Scientist: The target is a glyoxalase from Thiotrichales: MLETLKKPGRFCWNGLVTHDVDGAKQFYSELFGWQMEDTVCGEMSLTILSVDGDEIGDIMKMPEDVGETPSMWGGYVTVEDVDLSAARAVKMGGAICVPAQDIPDCGRFCVIKDPQGAMLSLFSHSK

The starting nanobody, numbered sequentially along its chain, is: EVQLVESGGGLVQAGGSLRLSCVASGITLSGISPAWYRQPPGNERDWVATIYFAMRFYADSVKGRFTVSRDNAKNTLYLQMNSLEPEDTATYYCWDAFHDIWGQGTLVTVSS

A model of the two together, with the target as the first chain:
Amino acid sequence: MLETLKKPGRFCWNGLVTHDVDGAKQFYSELFGWQMEDTVCGEMSLTILSVDGDEIGDIMKMPEDVGETPSMWGGYVTVEDVDLSAARAVKMGGAICVPAQDIPDCGRFCVIKDPQGAMLSLFSHSK
Amino acid sequence: EVQLVESGGGLVQAGGSLRLSCVASGITLSGISPAWYRQPPGNERDWVATIYFAMRFYADSVKGRFTVSRDNAKNTLYLQMNSLEPEDTATYYCWDAFHDIWGQGTLVTVSS
């Protein structure tokens, strides 16, 4: 991840969760020319997306057990302190969808919902 | 009518198990952030567990003892509670964050 993307307030990653991974790979590789690299993280399969050697996000398969949830992109914004930002979001009328969690060797993240109902992931990088 | 209905609560001895169910009607239960919360007597509502796509998250106090799951065909969210402790006594609520809908709650009492 580029050092400029670690600055607070910037989007640092983008994840697509889709019901049709192969279709999405074809669509976005044709539309934008993104490079695609399939990989496995633990037991999860994902496709890493790159532009000119810079990783920008991933594609993951929507689990079969989540029903009619639409395929969607989600953004990750870098913050200095996920716990503080989540608390401020709640005071400002938002909600916490996924409470702050450590990601070993990577950092800490949460998922918030703004007062208008949009979800956003917040991420703080390890020191 | 759109609603979430919890069931499966009751009185159980410490060390026991219960399985809670939350059935959604009028909507399809979201795969994004269906969650369990609990409110101990006289206290604020605390987070217990959340499903977020393929991931499952738990409060530290319940890790290893509780399992959240769902059955898409039954439009139902489950909470399997094992090794129950008196501190688990609370009214348990399900929440669909995507639709911003809460259930009415089901009472779990864990006796010593």

All structures and binding changes here are computed predictions, not measurements.

The first round is L29M+Y52F. Binder L29 in CDR1 grazes target V66, while Y52 in CDR2 rests on target V98 and V111. What happens?

Colleague: It is expected to be a weaker binder, so the starting design remains the parent. F52 keeps both valines, M29 has no lasting contact, and binder F98 gains a backbone hydrogen bond to target K113. These contacts don't explain the decline.

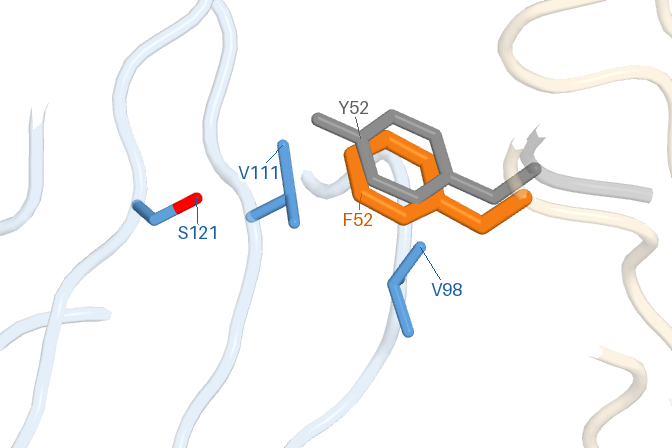
Y52F near target V98 and V111, with the old side chain gray, the new one orange and target residues blue. Here and below, any dashes link polar atoms that lie close in one sampled model; the text follows the consensus of the predictions, so the two can differ.

Scientist: Next is F53M+F57V in CDR2. F53 lies against target V17 and M62, and F57 against target V98, Q101 and F109.

Colleague: The prediction is a weaker binder, and the parent stays. No reliable pose emerges, so the new contacts are unknown. Removing two aromatic rings at once may cost too much hydrophobic surface.

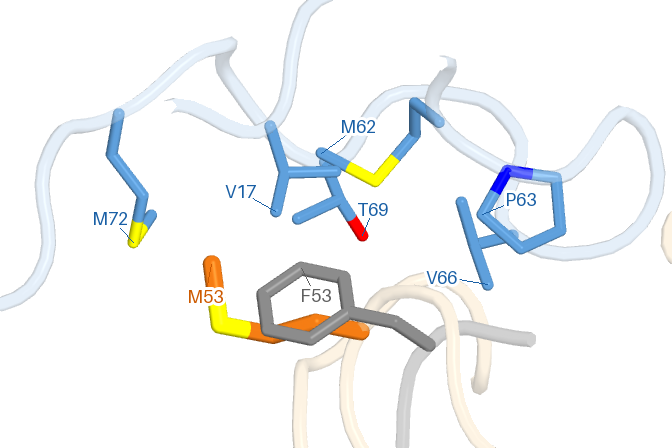
F53M beside target V17, M62 and M72.

Scientist: What about G31Y+A97N? G31 in CDR1 makes a backbone hydrogen bond to target T69, and A97 in CDR3 makes one to target K113.

Colleague: We keep the parent, as weaker binding is expected. N97 retains its bond and leans on target C97 and K113. Y31 reaches target T69, P70 and M72 but loses the hydrogen bond, while binder I32 leaves T69. Perhaps the bulky ring displaces the loop.

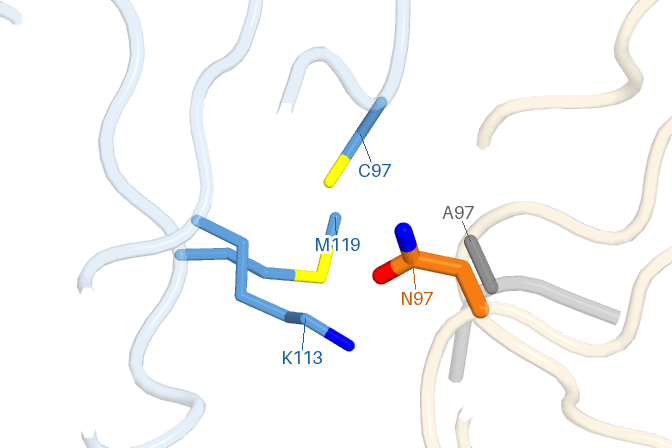
A97N with target C97, K113 and M119.

Scientist: And A54G+M55F, in CDR2? A54 sits against target P63, and M55 only brushes target M44.

Colleague: This is expected to be a stronger binder and becomes the parent. F55 settles against target M60 and P63, G54 makes only light contact, and F53 adds target T69, although CDR1 loses some contacts. The ring probably covers this nonpolar patch better, with glycine perhaps making room.

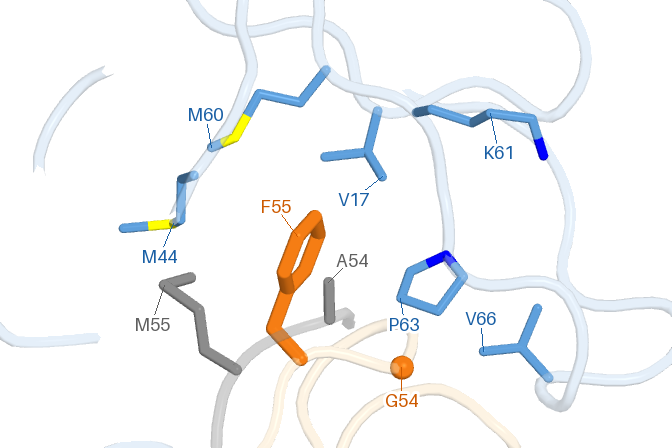
A54G+M55F near target M44, M60 and P63.

Scientist: Then comes F53L+F55L. F53 now touches target V17, M62, T69 and M72, and F55 touches target M60 and P63.

Colleague: Predicted binding weakens, so neither edit stays. L53 holds only V17 and M72, and L55 hardly reaches M60. Despite gains elsewhere, leucine seems too small to replace these rings.

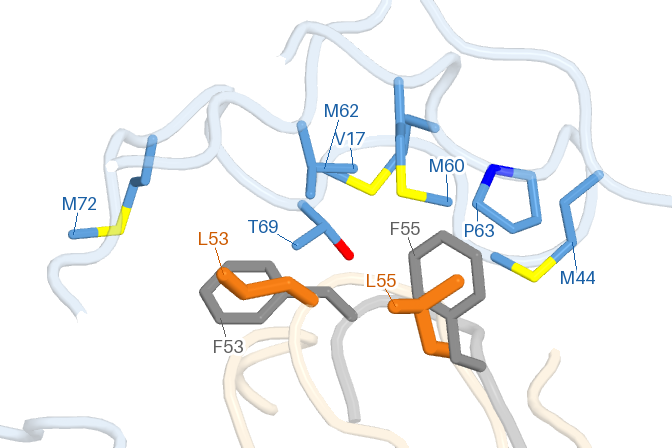
F53L+F55L among target V17, M60, M62, P63 and M72.

Scientist: How does I32L+Y52W fare? I32 in CDR1 contacts target M119, and Y52 contacts target V98 and V111.

Colleague: It is expected to bind more weakly than the parent and is dropped. W52 meets the same valines, but L32 has no persistent contact. The larger ring apparently adds little, while the differently branched leucine may miss M119.

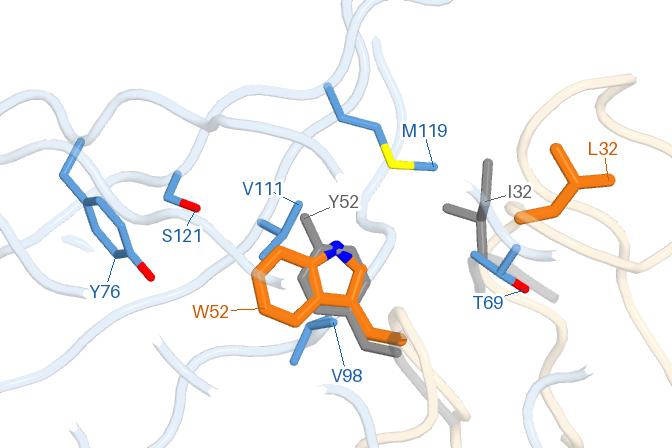
I32L+Y52W with target V98, V111 and M119.

Scientist: G54R+Y58R puts two arginines in CDR2. G54 skims target P63 and V66, and Y58 skims target Q101.

Colleague: A weaker binder is expected, leaving the parent unchanged. R54 lies along target M44 and P63, and R58 finds no stable partner. CDR1 regains contacts, but F53 loses target T69 and M72, and F55 loses P63. Arginine may be crowding the neighboring rings.

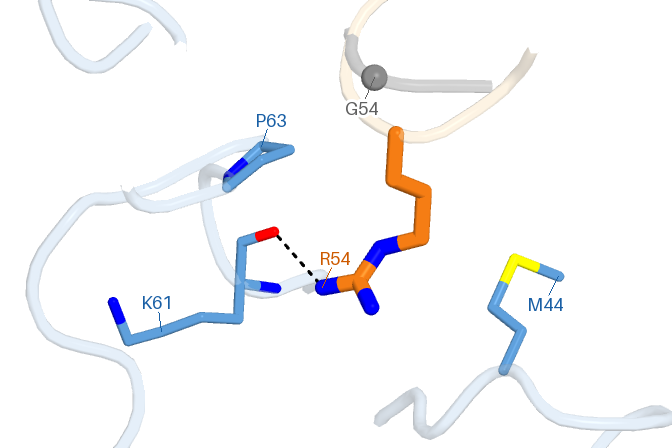
G54R near target M44, K61 and P63, with the old binder laid onto the new pose.

Scientist: What of P34I+F98L? P34 in CDR1 has no regular target contact, and F98 in CDR3 lightly touches target K113 and M119.

Colleague: The pair is expected to be a stronger binder, and both edits carry forward. I34 still sits clear of the target and L98 is just as marginal, so the contacts offer no explanation. Replacing proline might ease the binder's backbone, but that is speculation.

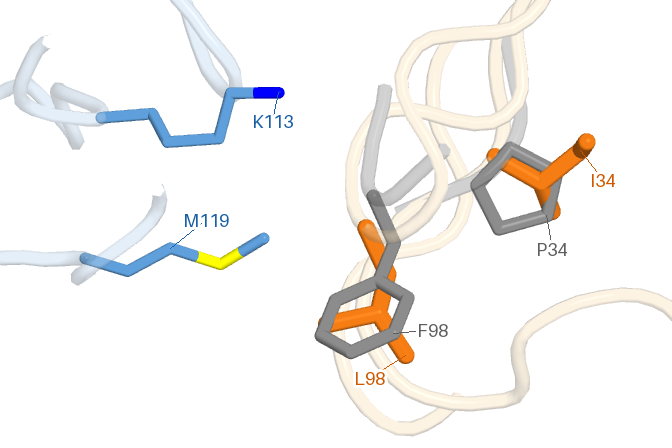
P34I+F98L, shown with target K113 and M119.

Scientist: Now F53S+F55M. F53 covers target V17, M62, T69 and M72, while F55 covers target V17, M60 and P63.

Colleague: The parent holds, because this is predicted to be weaker. S53 makes only glancing contacts and M55 keeps just P63. Small, polar serine likely leaves the hydrophobic surface poorly covered.

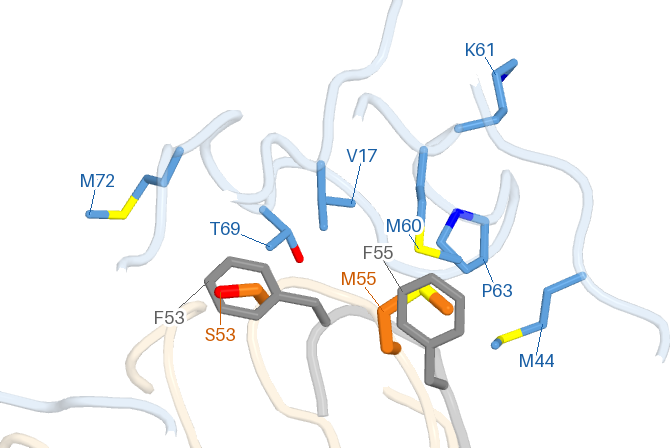
F53S+F55M near target V17, M60, P63 and M72.

Scientist: And F53R+F57L? F53 has those same contacts, and F57 spans target V98, Q101 and F109.

Colleague: That is expected to be a much weaker binder, and it is discarded. R53 touches V17 and hydrogen-bonds to the M72 backbone, while L57 keeps only V98. The new bond probably cannot repay the lost ring contacts and the cost of putting charge in nonpolar surroundings.

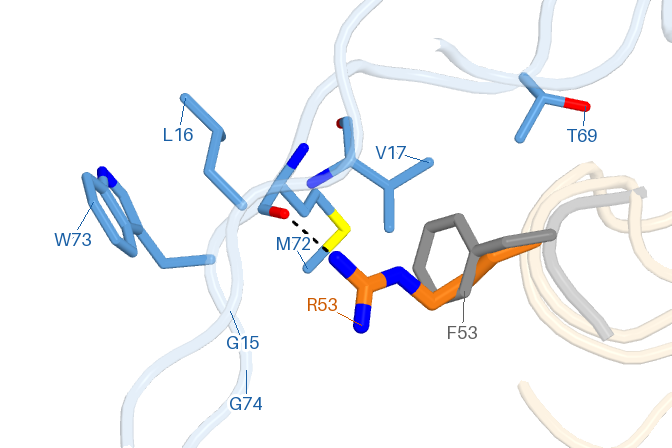
F53R with target V17, T69 and M72.

Scientist: F53I+A97D changes the ring beside target V17, M62, T69 and M72, and the alanine with a backbone bond to target K113.

Colleague: Expected binding falls, so the parent continues. D97 keeps the bond and adds a salt bridge to K113, but I53 retains only V17, and binder W95 leaves target A95 and I96. Lost packing plausibly outweighs the charge pair.

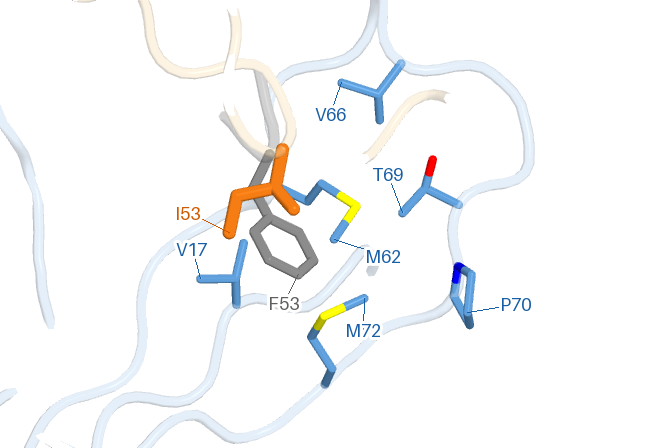
F53I beside target V17, M62, T69 and M72.

Scientist: What does F53E+F55H do? F53 is still in that patch, with F55 against target V17, M60 and P63.

Colleague: It gives a far weaker predicted binder, which is set aside. E53 only grazes its neighbors, H55 keeps P63 alone, and binder N72 loses its hydrogen bond to the target D65 backbone. Charged and polar groups seem ill suited to a surface rich in methionine and valine.

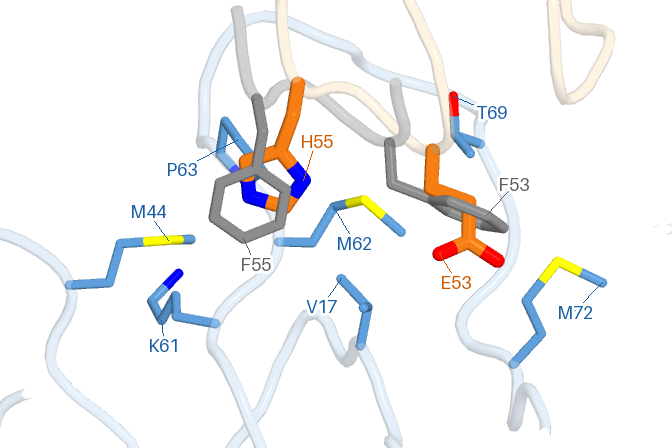
F53E+F55H among target V17, M62, P63 and M72.

Scientist: Consider R56H+F57V. R56 in CDR2 forms a salt bridge with target E64, and F57 rests on target V98, Q101 and F109.

Colleague: Much weaker binding is expected, and we stay with the parent. H56 has no lasting partner, and V57 falls short of F109. Histidine is shorter than arginine and mostly neutral, so the lost bridge and lost ring may both matter.

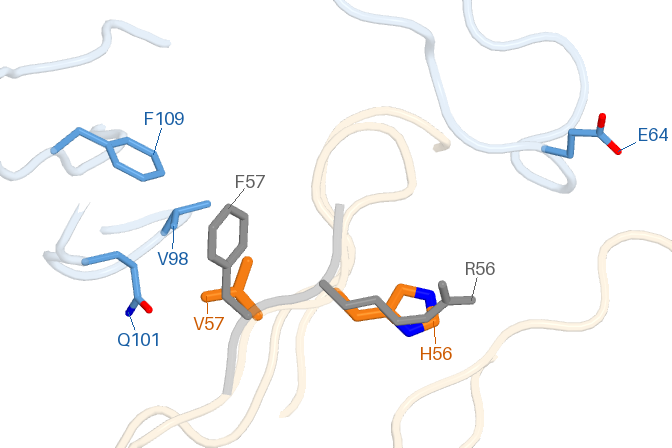
R56H+F57V with target E64, V98, Q101 and F109.

Scientist: How about G31L+T50M? G31 just brushes target V66 and T69, while T50 in CDR2 hydrogen-bonds to the backbone of target C97.

Colleague: This is expected to be a far weaker binder and isn't kept. L31 meets target E68 and T69. M50 touches C97 and V98 but lacks threonine's hydroxyl and loses the bond. Binder N72 and W95 also lose contacts, suggesting the added bulk shifts the fit.

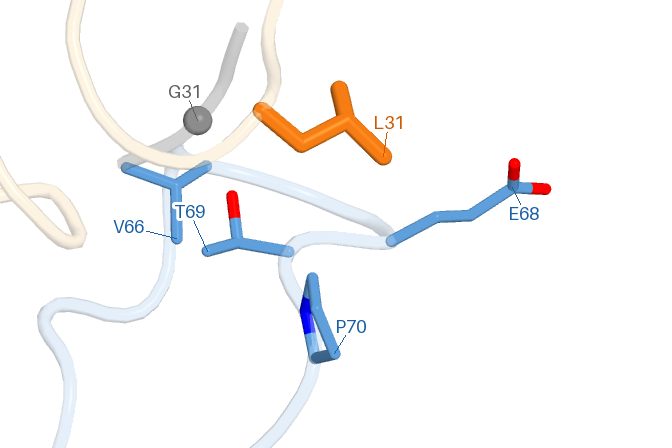
G31L near target V66, E68 and T69.

Scientist: Next, F53Y+L98F. F53 contacts target V17, M62, T69 and M72, and L98 sits loosely by target K113 and M119.

Colleague: Predicted binding is about the same, so the parent is retained. Y53 preserves all of those contacts, and F98 leans on M119. Tyrosine presumably fits because it keeps the flat ring, though the two edits could offset each other.

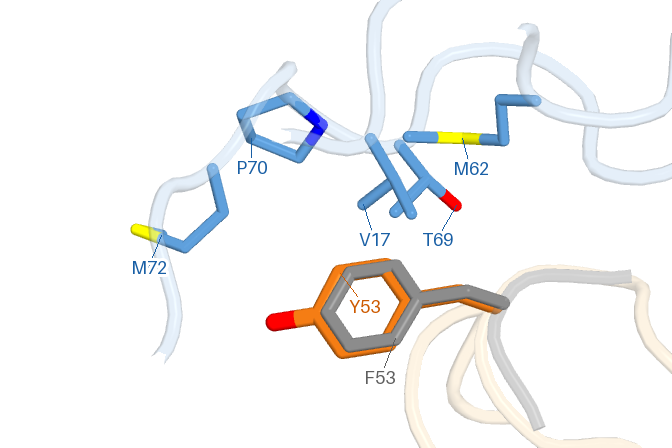
F53Y with target V17, M62, T69 and M72.

Scientist: And L98I+D100E, in CDR3? L98 grazes target K113 and M119, and D100 grazes K113.

Colleague: A stronger binder is expected, making this the new parent. I98 forms a backbone hydrogen bond to K113, and E100 lies against that lysine in a salt bridge. Binder S33 and Y52 also gain target C97, while W95 loses contacts. Glutamate's extra carbon probably brings its charge within reach, though neither edit appears alone.

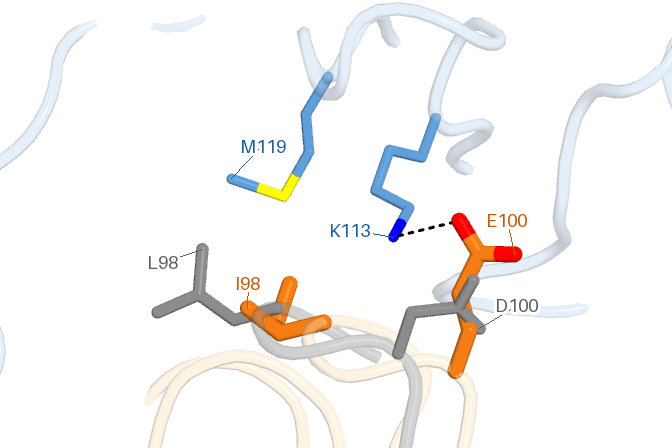
L98I+D100E beside target K113 and M119.

Scientist: What about G31R+R56Q? In this parent, G31 has a backbone hydrogen bond to target T69, and R56 pairs with target E64.

Colleague: The variant is expected to be weaker and goes no further. R31 merely skims target V66 through T69, Q56 has no steady partner, and binder A97 loses its bond to K113. Neutral glutamine cannot form the salt bridge, and position 31 may again favor glycine's flexibility.

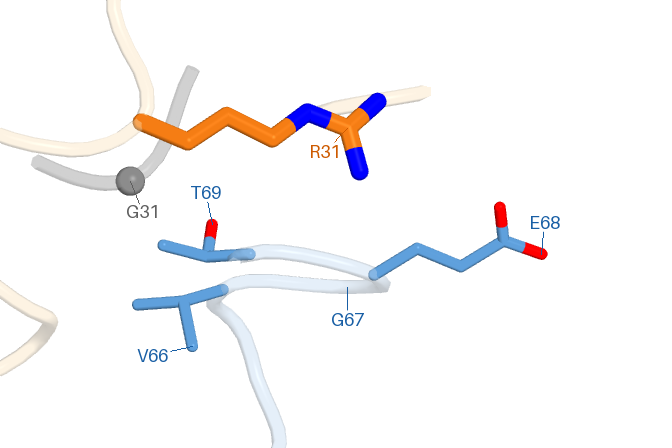
G31R near target V66, G67, E68 and T69.

Scientist: Then G54F+I98Y. G54 lies lightly against target P63 and V66, and I98 has its backbone bond to target K113.

Colleague: Predicted binding drops sharply, and the parent stands. F54 reaches target V17 and P63, but F55 loses P63, F53 loses target M119, and Y98 loses the bond. As with arginine, a large residue at 54 seems to compete with its neighbors.

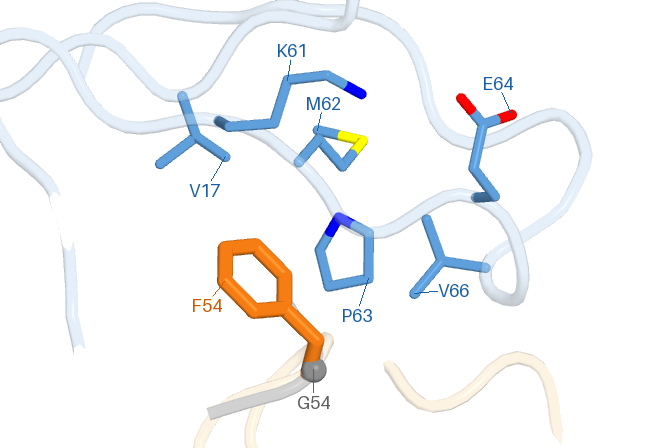
G54F with target V17, P63 and V66.

Scientist: And F55V+E100S? F55 touches target M44, M60 and P63, and E100 has its salt bridge to target K113.

Colleague: It is expected to be a much weaker binder, so both edits are dropped. V55 scarcely reaches P63, and S100 offers K113 only a hydrogen bond. Shortening both side chains likely sacrifices hydrophobic cover and charge attraction together.

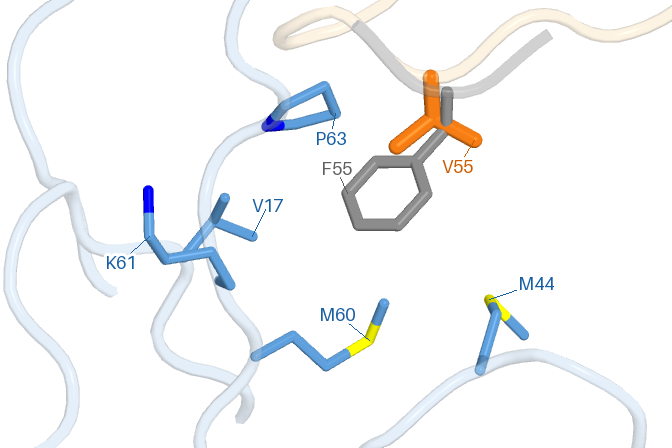
F55V near target M44, M60 and P63.

Scientist: Which design comes out best overall?

Colleague: The one carrying P34I+A54G+M55F+F98I+D100E, expected to be a far stronger binder than the start, with a confidently modelled interface: EVQLVESGGGLVQAGGSLRLSCVASGITLSGISIAWYRQPPGNERDWVATIYFGFRFYADSVKGRFTVSRDNAKNTLYLQMNSLEPEDTATYYCWDAIHEIWGQGTLVTVSS

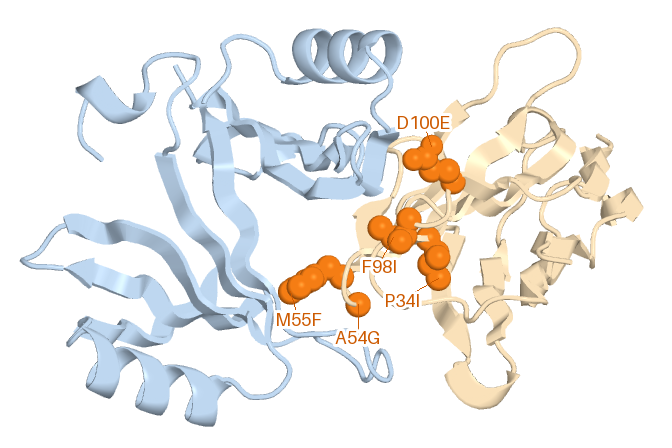
The final complex, with the target pale blue, the binder pale orange and side chains that differ from the start as orange spheres.

Scientist: So what does this target want from a binder?

Colleague: The predictions favor aromatic rings in CDR2: phenylalanine, or possibly tyrosine, at 53 against target V17, M62 and M72; F55 against target M44, M60 and P63; and Y52 and F57 around target V98. Opposite charges complement these, with binder R56 meeting target E64 and binder E100 meeting target K113. Binder A97 and I98 add backbone bonds to that lysine, and I32 covers target M119.

They disfavor smaller or charged replacements for the rings, loss of the salt bridges, and bulk at binder G31, T50 or G54, even where it creates contacts. Because the edits come in pairs, each preference for a single position remains an inference.